Designing an antibody Fv against a Cro/CI family transcriptional regulator

This site asks a binder to meet several kinds of chemistry at once. Its helices and connecting loops mix lysines, small polar side chains and exposed backbone with patches of hydrophobic surface, and any polar group buried there needs a partner to replace the water it loses. The target is a Cro/CI family transcriptional regulator from Gammaproteobacteria. All structures and outcomes here are computed, and none has been checked by experiment.

Target sequence: MKKSDVISYFGGSCNTAKALGIKHPSVSGWGEIIPQGRAYQIEKITKGKLKFNPQLYQNDTKTN

Starting Fv: VH: QVQLVQSGAEVKKPGASVKVSCKASGYTSELALINWMRQAPGQGLEWMGWITTYEGTPKYADKFQGRVTFTLDTSISTAYMELSRLRSDDTAVYYCARQSLPRWDLDEYWGQGTLVTVSS VL: DVVMTQSPLSLPVTLGQPASISCRSSQSLLDDDGEDRLHWYLQKPGQSPQLLIYKASNRASGVPDRFSGSGSGTDFTLKISRVEAEDVGVYYCMQDLTDPVTFGQGTKLEIK

Folding the sequences together gives this model.
Amino acid sequence: MKKSDVISYFGGSCNTAKALGIKHPSVSGWGEIIPQGRAYQIEKITKGKLKFNPQLYQNDTKTN
Amino acid sequence: QVQLVQSGAEVKKPGASVKVSCKASGYTSELALINWMRQAPGQGLEWMGWITTYEGTPKYADKFQGRVTFTLDTSISTAYMELSRLRSDDTAVYYCARQSLPRWDLDEYWGQGTLVTVSS
Amino acid sequence: DVVMTQSPLSLPVTLGQPASISCRSSQSLLDDDGEDRLHWYLQKPGQSPQLLIYKASNRASGVPDRFSGSGSGTDFTLKISRVEAEDVGVYYCMQDLTDPVTFGQGTKLEIK
């Protein structure tokens, strides 16, 4: 799940942080591919409008 | 059009608790943040925190941590704010405000307010 | 906490004339996306607050185009190009970049 798609969906990094119940700096610290646990959370919240792609996480991505 | 209807005014004694309800109707999305604010008489607005409607995860302002609880009853589209150990300086109008996903900064609705008076 | 300071606190305006309200924050409200997390609300007499401007310059749905917002970082301005009777009330700026969410003290707009 790309950070750019998530930020675009929620309308910004602050909005994304609010939606996930995390602090804004945690979202700012994401790489191009967001942490796997957050990708699962976001797919659930959005009812599949943003989809988790297992292929992006074959080499575990650090969560923060 | 979303409409938020809050419970009626309450008079409480110091040390009591109050529970304010906020019922949503005209729903456009199941995904939202419910914010809670208060406004003391003749004063400005004070943010108390929010709760997510989809995960039920509350966030409390530090000032209210340990005294306030946000809950949901999704079966009746209602959010609740409970404030305990009331003091006279908790006298205020309490507001709920709903921000819908994904563009909640465009779609924000406020309840009519609930006056809570704390007096001996 | 981020302190939000509004000026003036009382604003008498002649009907049909422009009005301007200033808001200053104790720290920058610019987020990592280059957007200012500064919002303007109007509380009309006897009503709950309503969103006017979000992210410094964007009008909320249904807000007349005589309302405009400007500024960045720590200094922000709300402008009304021609004040109408329905614009009477208390205007608040608000930031939601840093917890806790904080509001300005309010600016009371009155027709003189």
């Amino acid at each position: 799940m790309k950070k750019s798609d998530v930020i675009s969906y929620f309308g910004g990094s602050c909005n994304t942080a609010k939606a996930l119940g995390i602090k804004h700096p945690s979202v700012s610290g994401w790489g191009e591919i967001i942490p796997q646990g957050r990708a699962y959370q976001i797919e659930k919240i959005t009812k599949g409008k943003l989809k988790f792609n297992p292929q992006l996480y074959q080499n575990d991505t650090k969560t923060n | 059009q979303v409409q938020l209807v809050q419970s009626g005014a309450e008079v409480k004694k110091p040390g009591a608790s109050v529970k304010v309800s906020c019922k949503a109707s005209g729903y456009t999305s199941e995904l939202a943040l419910i914010n809670w604010m208060r406004q003391a008489p003749g004063q400005g607005l004070e943010w108390m925190g929010w709760i997510t409607t989809y995960e039920g995860t509350p966030k409390y302002a530090d000032k209210f941590q340990g005294r306030v609880t946000f809950t949901l009853d999704t079966s009746i589209s209602t959010a609740y704010m409970e404030l305990s150990r009331l003091r006279s300086d908790d006298t205020a109008v309490y507001y709920c405000a709903r921000q819908s996903l994904p563009r909640w900064d465009l779609d924000e609705y406020w309840g009519q307010g609930t006056l809570v008076t704390v007096s001996s | 906490d981020v302190v939000m300071t509004q000026s003036p606190l009382s604003l008498p305006v002649t009907l049909g004339q422009p009005a301007s309200i200033s808001c200053r924050s104790s720290q920058s409200l610019l987020d990592d996306d280059g957007e200012d997390r500064l919002h303007w609300y109007l509380q009309k007499p006897g009503q709950s607050p309503q969103l006017l401007i979000y992210k410094a310059s964007n009008r909320a749905s249904g807000v007349p185009d005589r309302f405009s917002g400007s500024g960045s970082g720590t200094d922000f301005t709300l402008k009304i190009s021609r004040v109408e009777a329905e614009d009477v009330g208390v205007y608040y700026c608000m930031q939601d970049l840093t917890d806790p969410v904080t509001f300005g003290q309010g600016t009371k707009l009155e027709i003189k």

Numbering runs sequentially along each chain and follows no antibody scheme. Binder residues carry VH or VL, and residues without a prefix belong to the target. Each mutant is compared with the parent sequence, the best design up to that point.

The first mutant combines VH Y54->F and VH K59->D in CDR-H2 with VL D96->G in CDR-L3. The tyrosine hydrogen-bonds to the A19 backbone and rests against A19 and I45, the lysine sits near the like-charged K23, and the aspartate forms a salt bridge with K18. The predicted outcome for engagement of the target is a large loss. No reliable pose emerges, so the missing hydroxyl and salt bridge are only suspects.

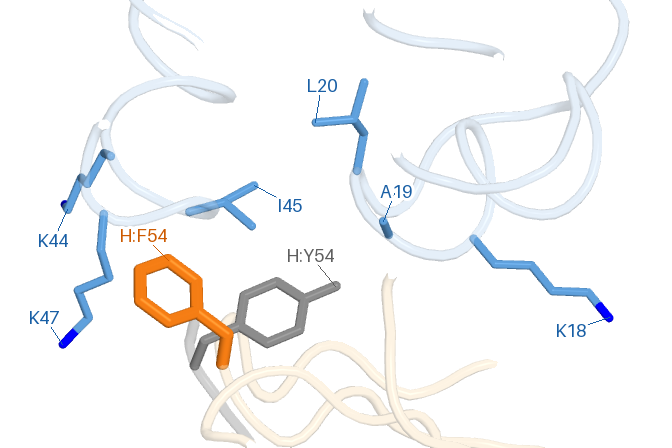
VH Y54->F near A19 and I45, with the old side chain gray, the new one orange and target residues blue. The close-ups each come from a single predicted structure, whose polar contacts are dashed; the discussion ignores those that don't recur across predictions.

In CDR-L1, VL D32->S comes with VL R37->Q. The aspartate touches H24 and hydrogen-bonds to S28, while the arginine touches C14, bonds to N15 and lies near K18. The pair is favorable for predicted binding and enters the parent sequence. The serine bonds to H24 through both side chain and backbone, the glutamine keeps the C14 contact, and VL D31 and VL L97 close in on H24. A better fit around that histidine may help, as may less repulsion near K18, but the two cannot be separated.

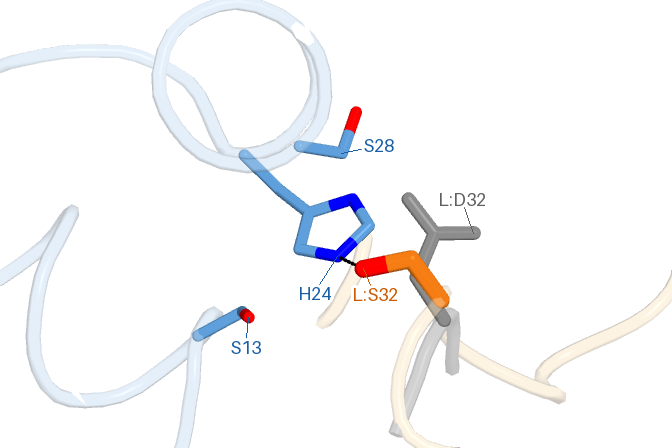
VL D32->S beside S13, H24 and S28.

VH L31->Y changes a CDR-H1 leucine lying against I45, and VL D96->S changes the partner of K18. Together they are predicted to leave the Fv a much poorer binder. The tyrosine reaches I45 and K47, but the serine only grazes K18. The broken salt bridge is a plausible cause, though the bulkier ring could contribute.

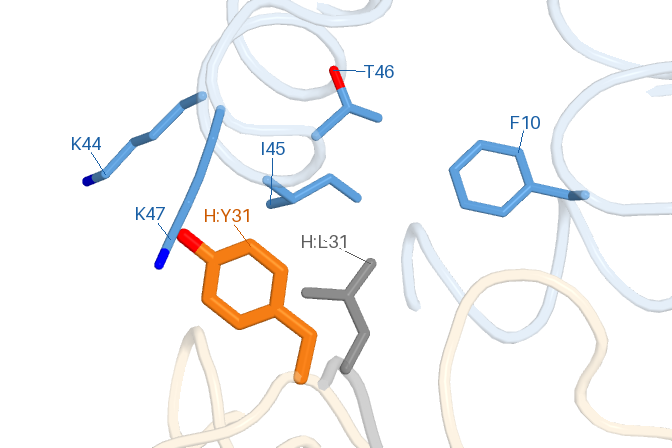
VH L31->Y beside F10, I45 and K47.

VH Y54->H alone replaces the tyrosine that bonds to the A19 backbone and leans on A19 and I45. The computed result is an improvement, and the mutation is carried forward. Histidine preserves those contacts, while VH Q99 gains a hydrogen bond to K18 and VH L101 settles against the same lysine. The smaller polar ring may let CDR-H3 seat more closely.

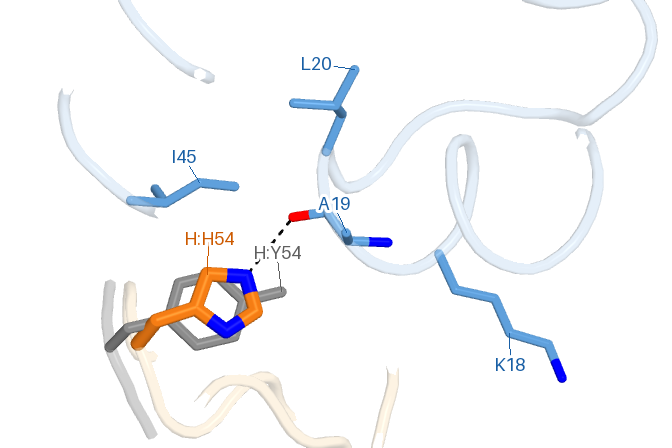
VH Y54->H beside K18, A19 and I45.

VL Q37->Y puts an aromatic ring in place of the glutamine touching C14. In the model this is strongly unfavorable for binding. The tyrosine lies on G11 and G12 instead, and VH loses contacts with I45, K18 and N15. The ring is probably too large for this spot and shifts the whole Fv.

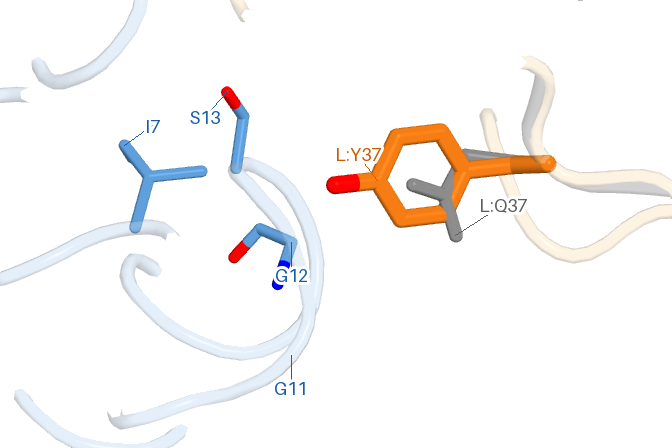
VL Q37->Y near G11 and G12, with the old binder laid onto the new pose.

VL D33->I and VL D96->F replace two aspartates, the first hydrogen-bonded to the backbone and side chain of S13, the second paired with K18. The mutant is predicted to be a far poorer binder than the parent sequence. Isoleucine meets G12 and phenylalanine lies along K18, but such nonpolar contact apparently cannot repay the lost hydrogen bonds and charge pairing.

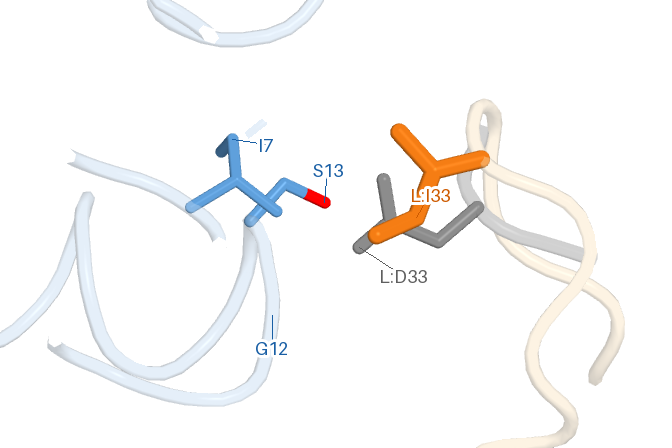
VL D33->I beside I7, G12 and S13.

VH E55->D shortens a CDR-H2 glutamate that bonds to Q41 and touches I45, while VL D33->S shortens the partner of S13. The outcome for modelled engagement is a large loss. The new aspartate makes no lasting contact, and the serine holds only the backbone of S13. Insufficient reach at either position could explain it.

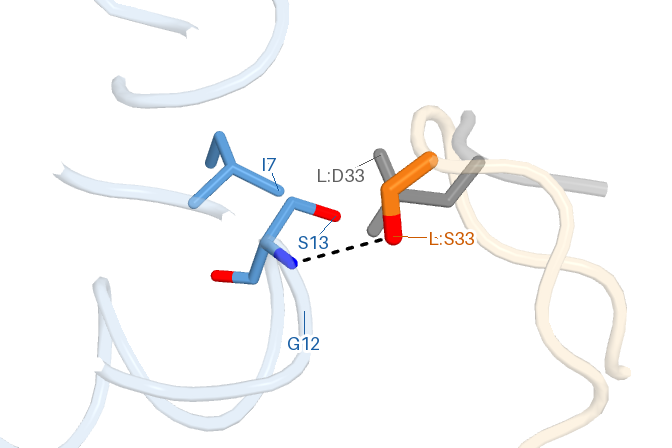
VL D33->S beside I7, G12 and S13.

VH L31->I reshapes the leucine, which in the current parent sequence touches Y9 and I45. The mutation is neutral for predicted binding and is not kept. Isoleucine contacts I45 and T46, seemingly an even trade.

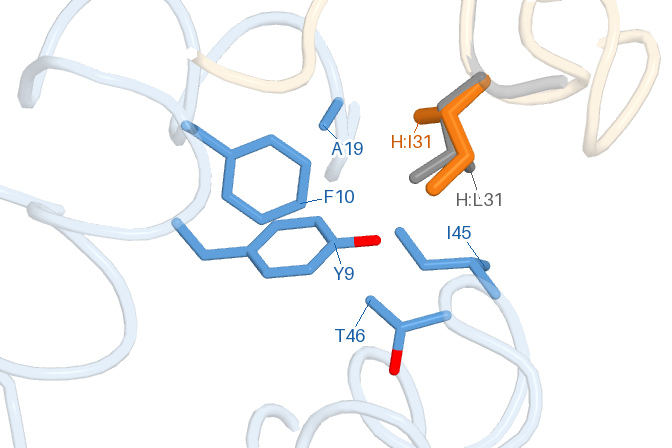
VH L31->I among Y9, F10, I45 and T46.

VL D99->E lengthens a CDR-L3 aspartate that has no stable contact with the target. It is predicted to leave binding essentially unchanged. The glutamate just brushes K23, probably too loosely to form a useful ion pair.

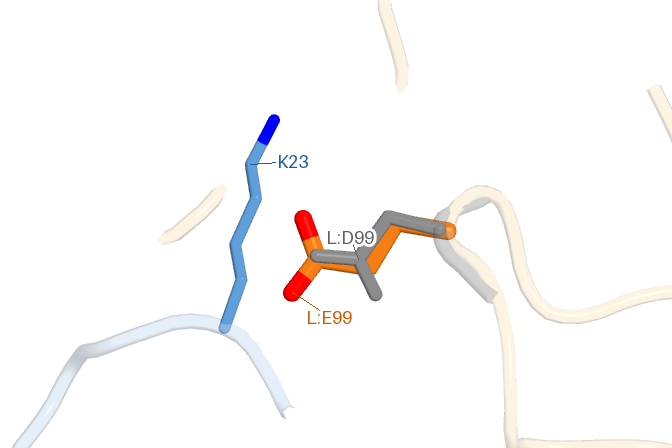
VL D99->E near K23.

VH R103->G in CDR-H3 is paired with VL Q37->R. The VH arginine bonds to the S8 backbone, touches G11 and shares a main-chain hydrogen bond with Y9, and the VL glutamine touches C14. The computed outcome is no real change, so the parent sequence stays. Glycine keeps the bond to Y9, and VH W104 moves from Y9 to I7 and G11, perhaps compensating. The restored VL arginine again sits near K18, which cautions against crediting the earlier CDR-L1 gain to charge relief alone.

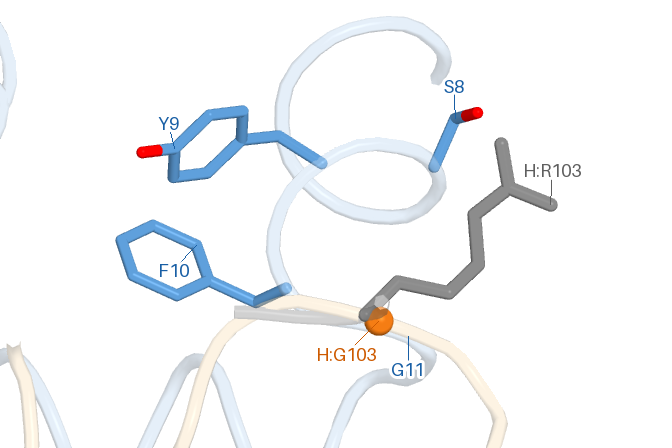
VH R103->G beside S8, Y9, F10 and G11.

The same VH R103->G, at the S8 and Y9 contact, now accompanies VH E55->L, at the glutamate that meets Q41 and I45. This combination is neutral for modelled binding and is also set aside. Leucine finds L20, and the main-chain bond to Y9 survives. The Q41 hydrogen bond thus looks replaceable, at least here, where new packing takes its place.

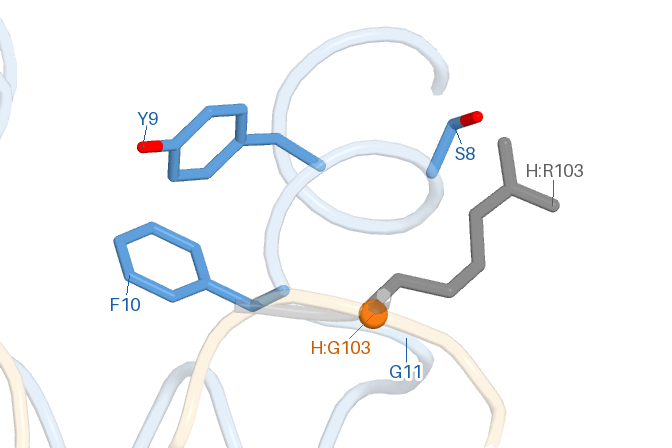
VH R103->G along the target stretch from S8 to G11.

VH E55->Q neutralizes that same partner of Q41 and I45, and VL L97->H changes a CDR-L3 leucine resting on H24. The Fv is predicted to become a poorer binder. Glutamine only skims A19, Q41 and I45, and histidine finds no steady partner. The likely cost is that both positions loosen without finding a firm alternative.

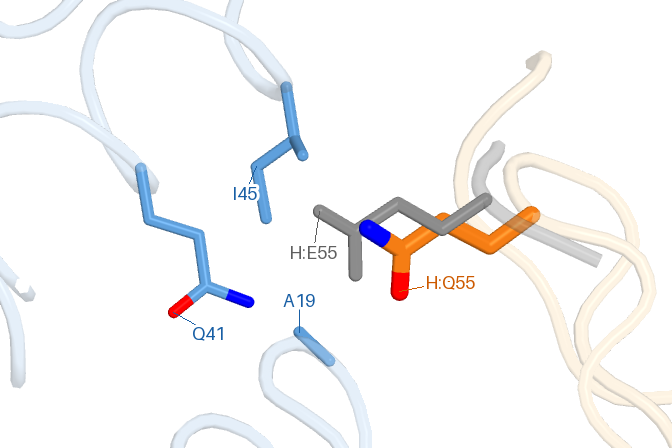
VH E55->Q near A19, Q41 and I45.

VL D33->N swaps the carboxylate that bonds to S13 for an amide of similar size. The predicted effect on engagement is a large loss. Asparagine makes only glancing contact with I7, G12 and S13, and the hydrogen bonds are gone. This single mutation suggests that S13 needs a charged pair of acceptor oxygens, which an amide cannot supply.

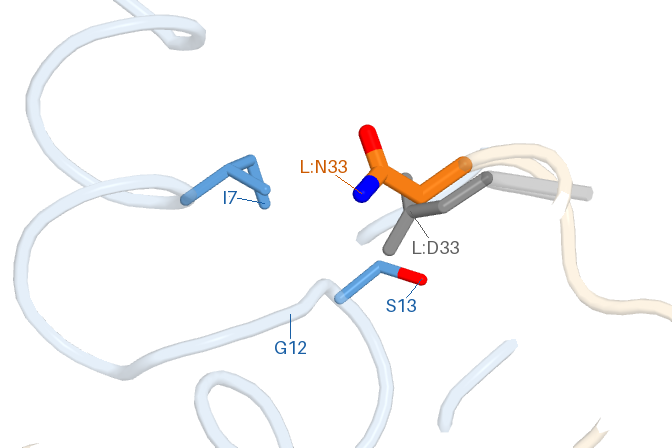
VL D33->N beside I7, G12 and S13.

VL D33->S, again at the S13 contact, comes with VL K55->H, at a CDR-L2 lysine bonded to the G11 backbone. The pair is computed to be unfavorable for binding. Serine touches G12 and retains only the backbone bond to S13, while histidine hardly reaches G11. Both changes probably loosen the hold on this turn.

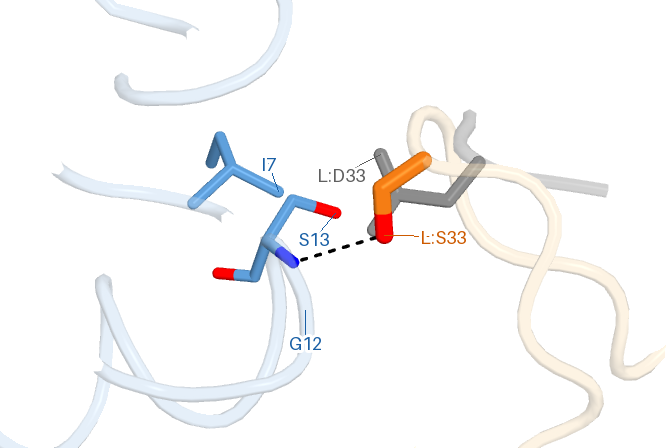
VL D33->S with I7, G12 and S13.

VL K55->T changes that partner of G11 on its own. Against the parent sequence, it is predicted to give a poorer binder. Threonine falls out of contact, and hydrogen bonds from VH Q99 to K18 and from VL S32 to S13 also disappear. Reaching the G11 carbonyl seems to take a long donor.

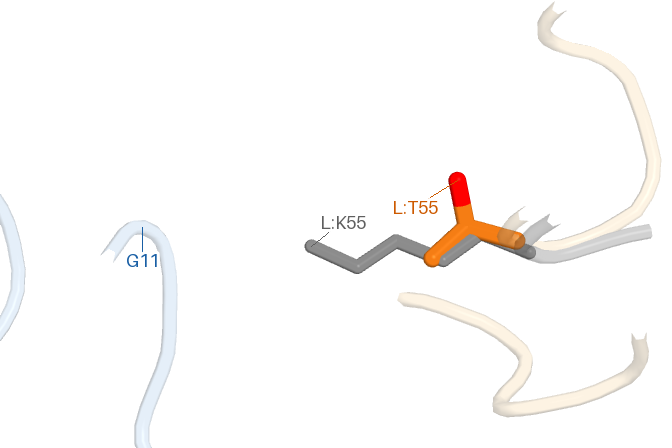
VL K55->T near G11.

VH L31->D, VH L33->V and VL S32->G alter, respectively, a leucine on Y9 and I45, a leucine on K18 and a serine bonded to S13 and H24. The modelled outcome is a large loss. With no trustworthy pose, contacts cannot explain it, although placing a charge against hydrophobic surface and trimming two contacting side chains could all be costly.

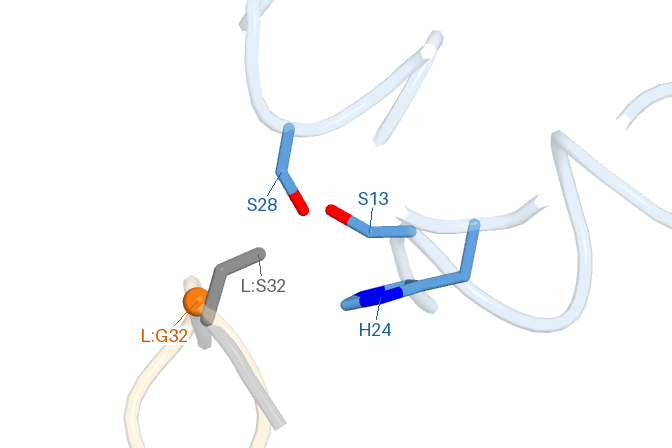
VL S32->G near S13, H24 and S28.

VH L31->I and VL D99->E return together with VH P102->V in CDR-H3. The leucine touches Y9 and I45, the aspartate has no regular partner, and the proline grazes Y9 and F10. The set is favorable for predicted binding and is adopted. Valine rests against Y9, isoleucine meets F10 and T46, and the glutamate stays free. Since the other two mutations are neutral singly, the valine is a tempting explanation, but it is never tested alone and may work jointly with the isoleucine.

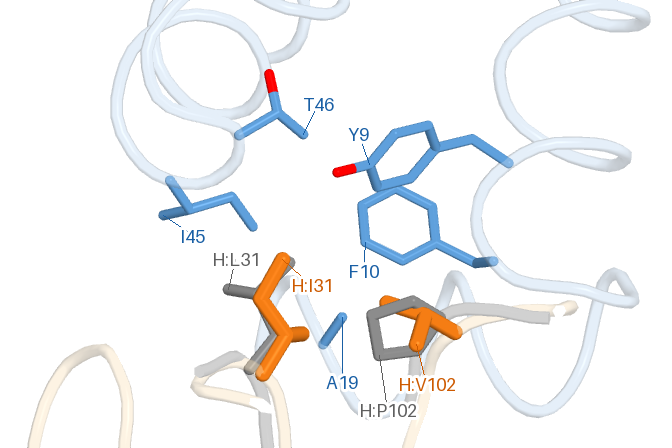
VH L31->I and VH P102->V around Y9, F10, I45 and T46.

This mutant is the best design overall and is predicted to bind far better than the start, with a confidently modelled interface. It carries VH L31->I, VH Y54->H, VH P102->V, VL D32->S, VL R37->Q and VL D99->E.

Final Fv: VH: QVQLVQSGAEVKKPGASVKVSCKASGYTSEIALINWMRQAPGQGLEWMGWITTHEGTPKYADKFQGRVTFTLDTSISTAYMELSRLRSDDTAVYYCARQSLVRWDLDEYWGQGTLVTVSS VL: DVVMTQSPLSLPVTLGQPASISCRSSQSLLDSDGEDQLHWYLQKPGQSPQLLIYKASNRASGVPDRFSGSGSGTDFTLKISRVEAEDVGVYYCMQDLTEPVTFGQGTKLEIK

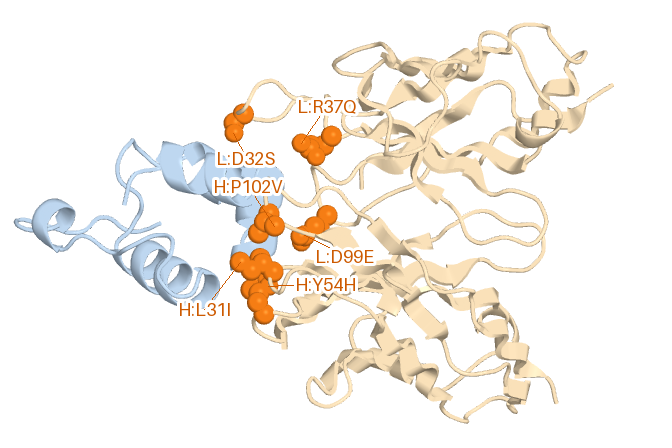
The final complex, with the target pale blue, the binder pale orange and side chains that differ from the start as orange spheres.

On the VL side, the predictions favor precise polar contacts. The clearest cases are aspartate at VL 33 for S13 and lysine at VL 55 for the G11 backbone. Aspartate at VL 96 for K18 and serine at VL 32 for H24 are also favored, though only on the evidence of combined mutations. Glutamine suits VL 37, and leucine at VL 97 helps cover H24.

On the VH side, they favor compact hydrophobic residues at VH 31 and VH 102 against Y9, F10 and T46, and histidine at VH 54 for the A19 backbone. VH 55 appears to need a side chain that stays in contact, whether by hydrogen bonding or packing. VH L33, VH W50 and VH L101 surround K18, and VH E30 pairs with K47, though none is tested alone. VL 99 and the side chain of VH 103 look more forgiving. The changes to avoid are a bulky ring at VL 37, a shorter residue at VL 55 and, above all, removal of the carboxylates facing S13 and K18.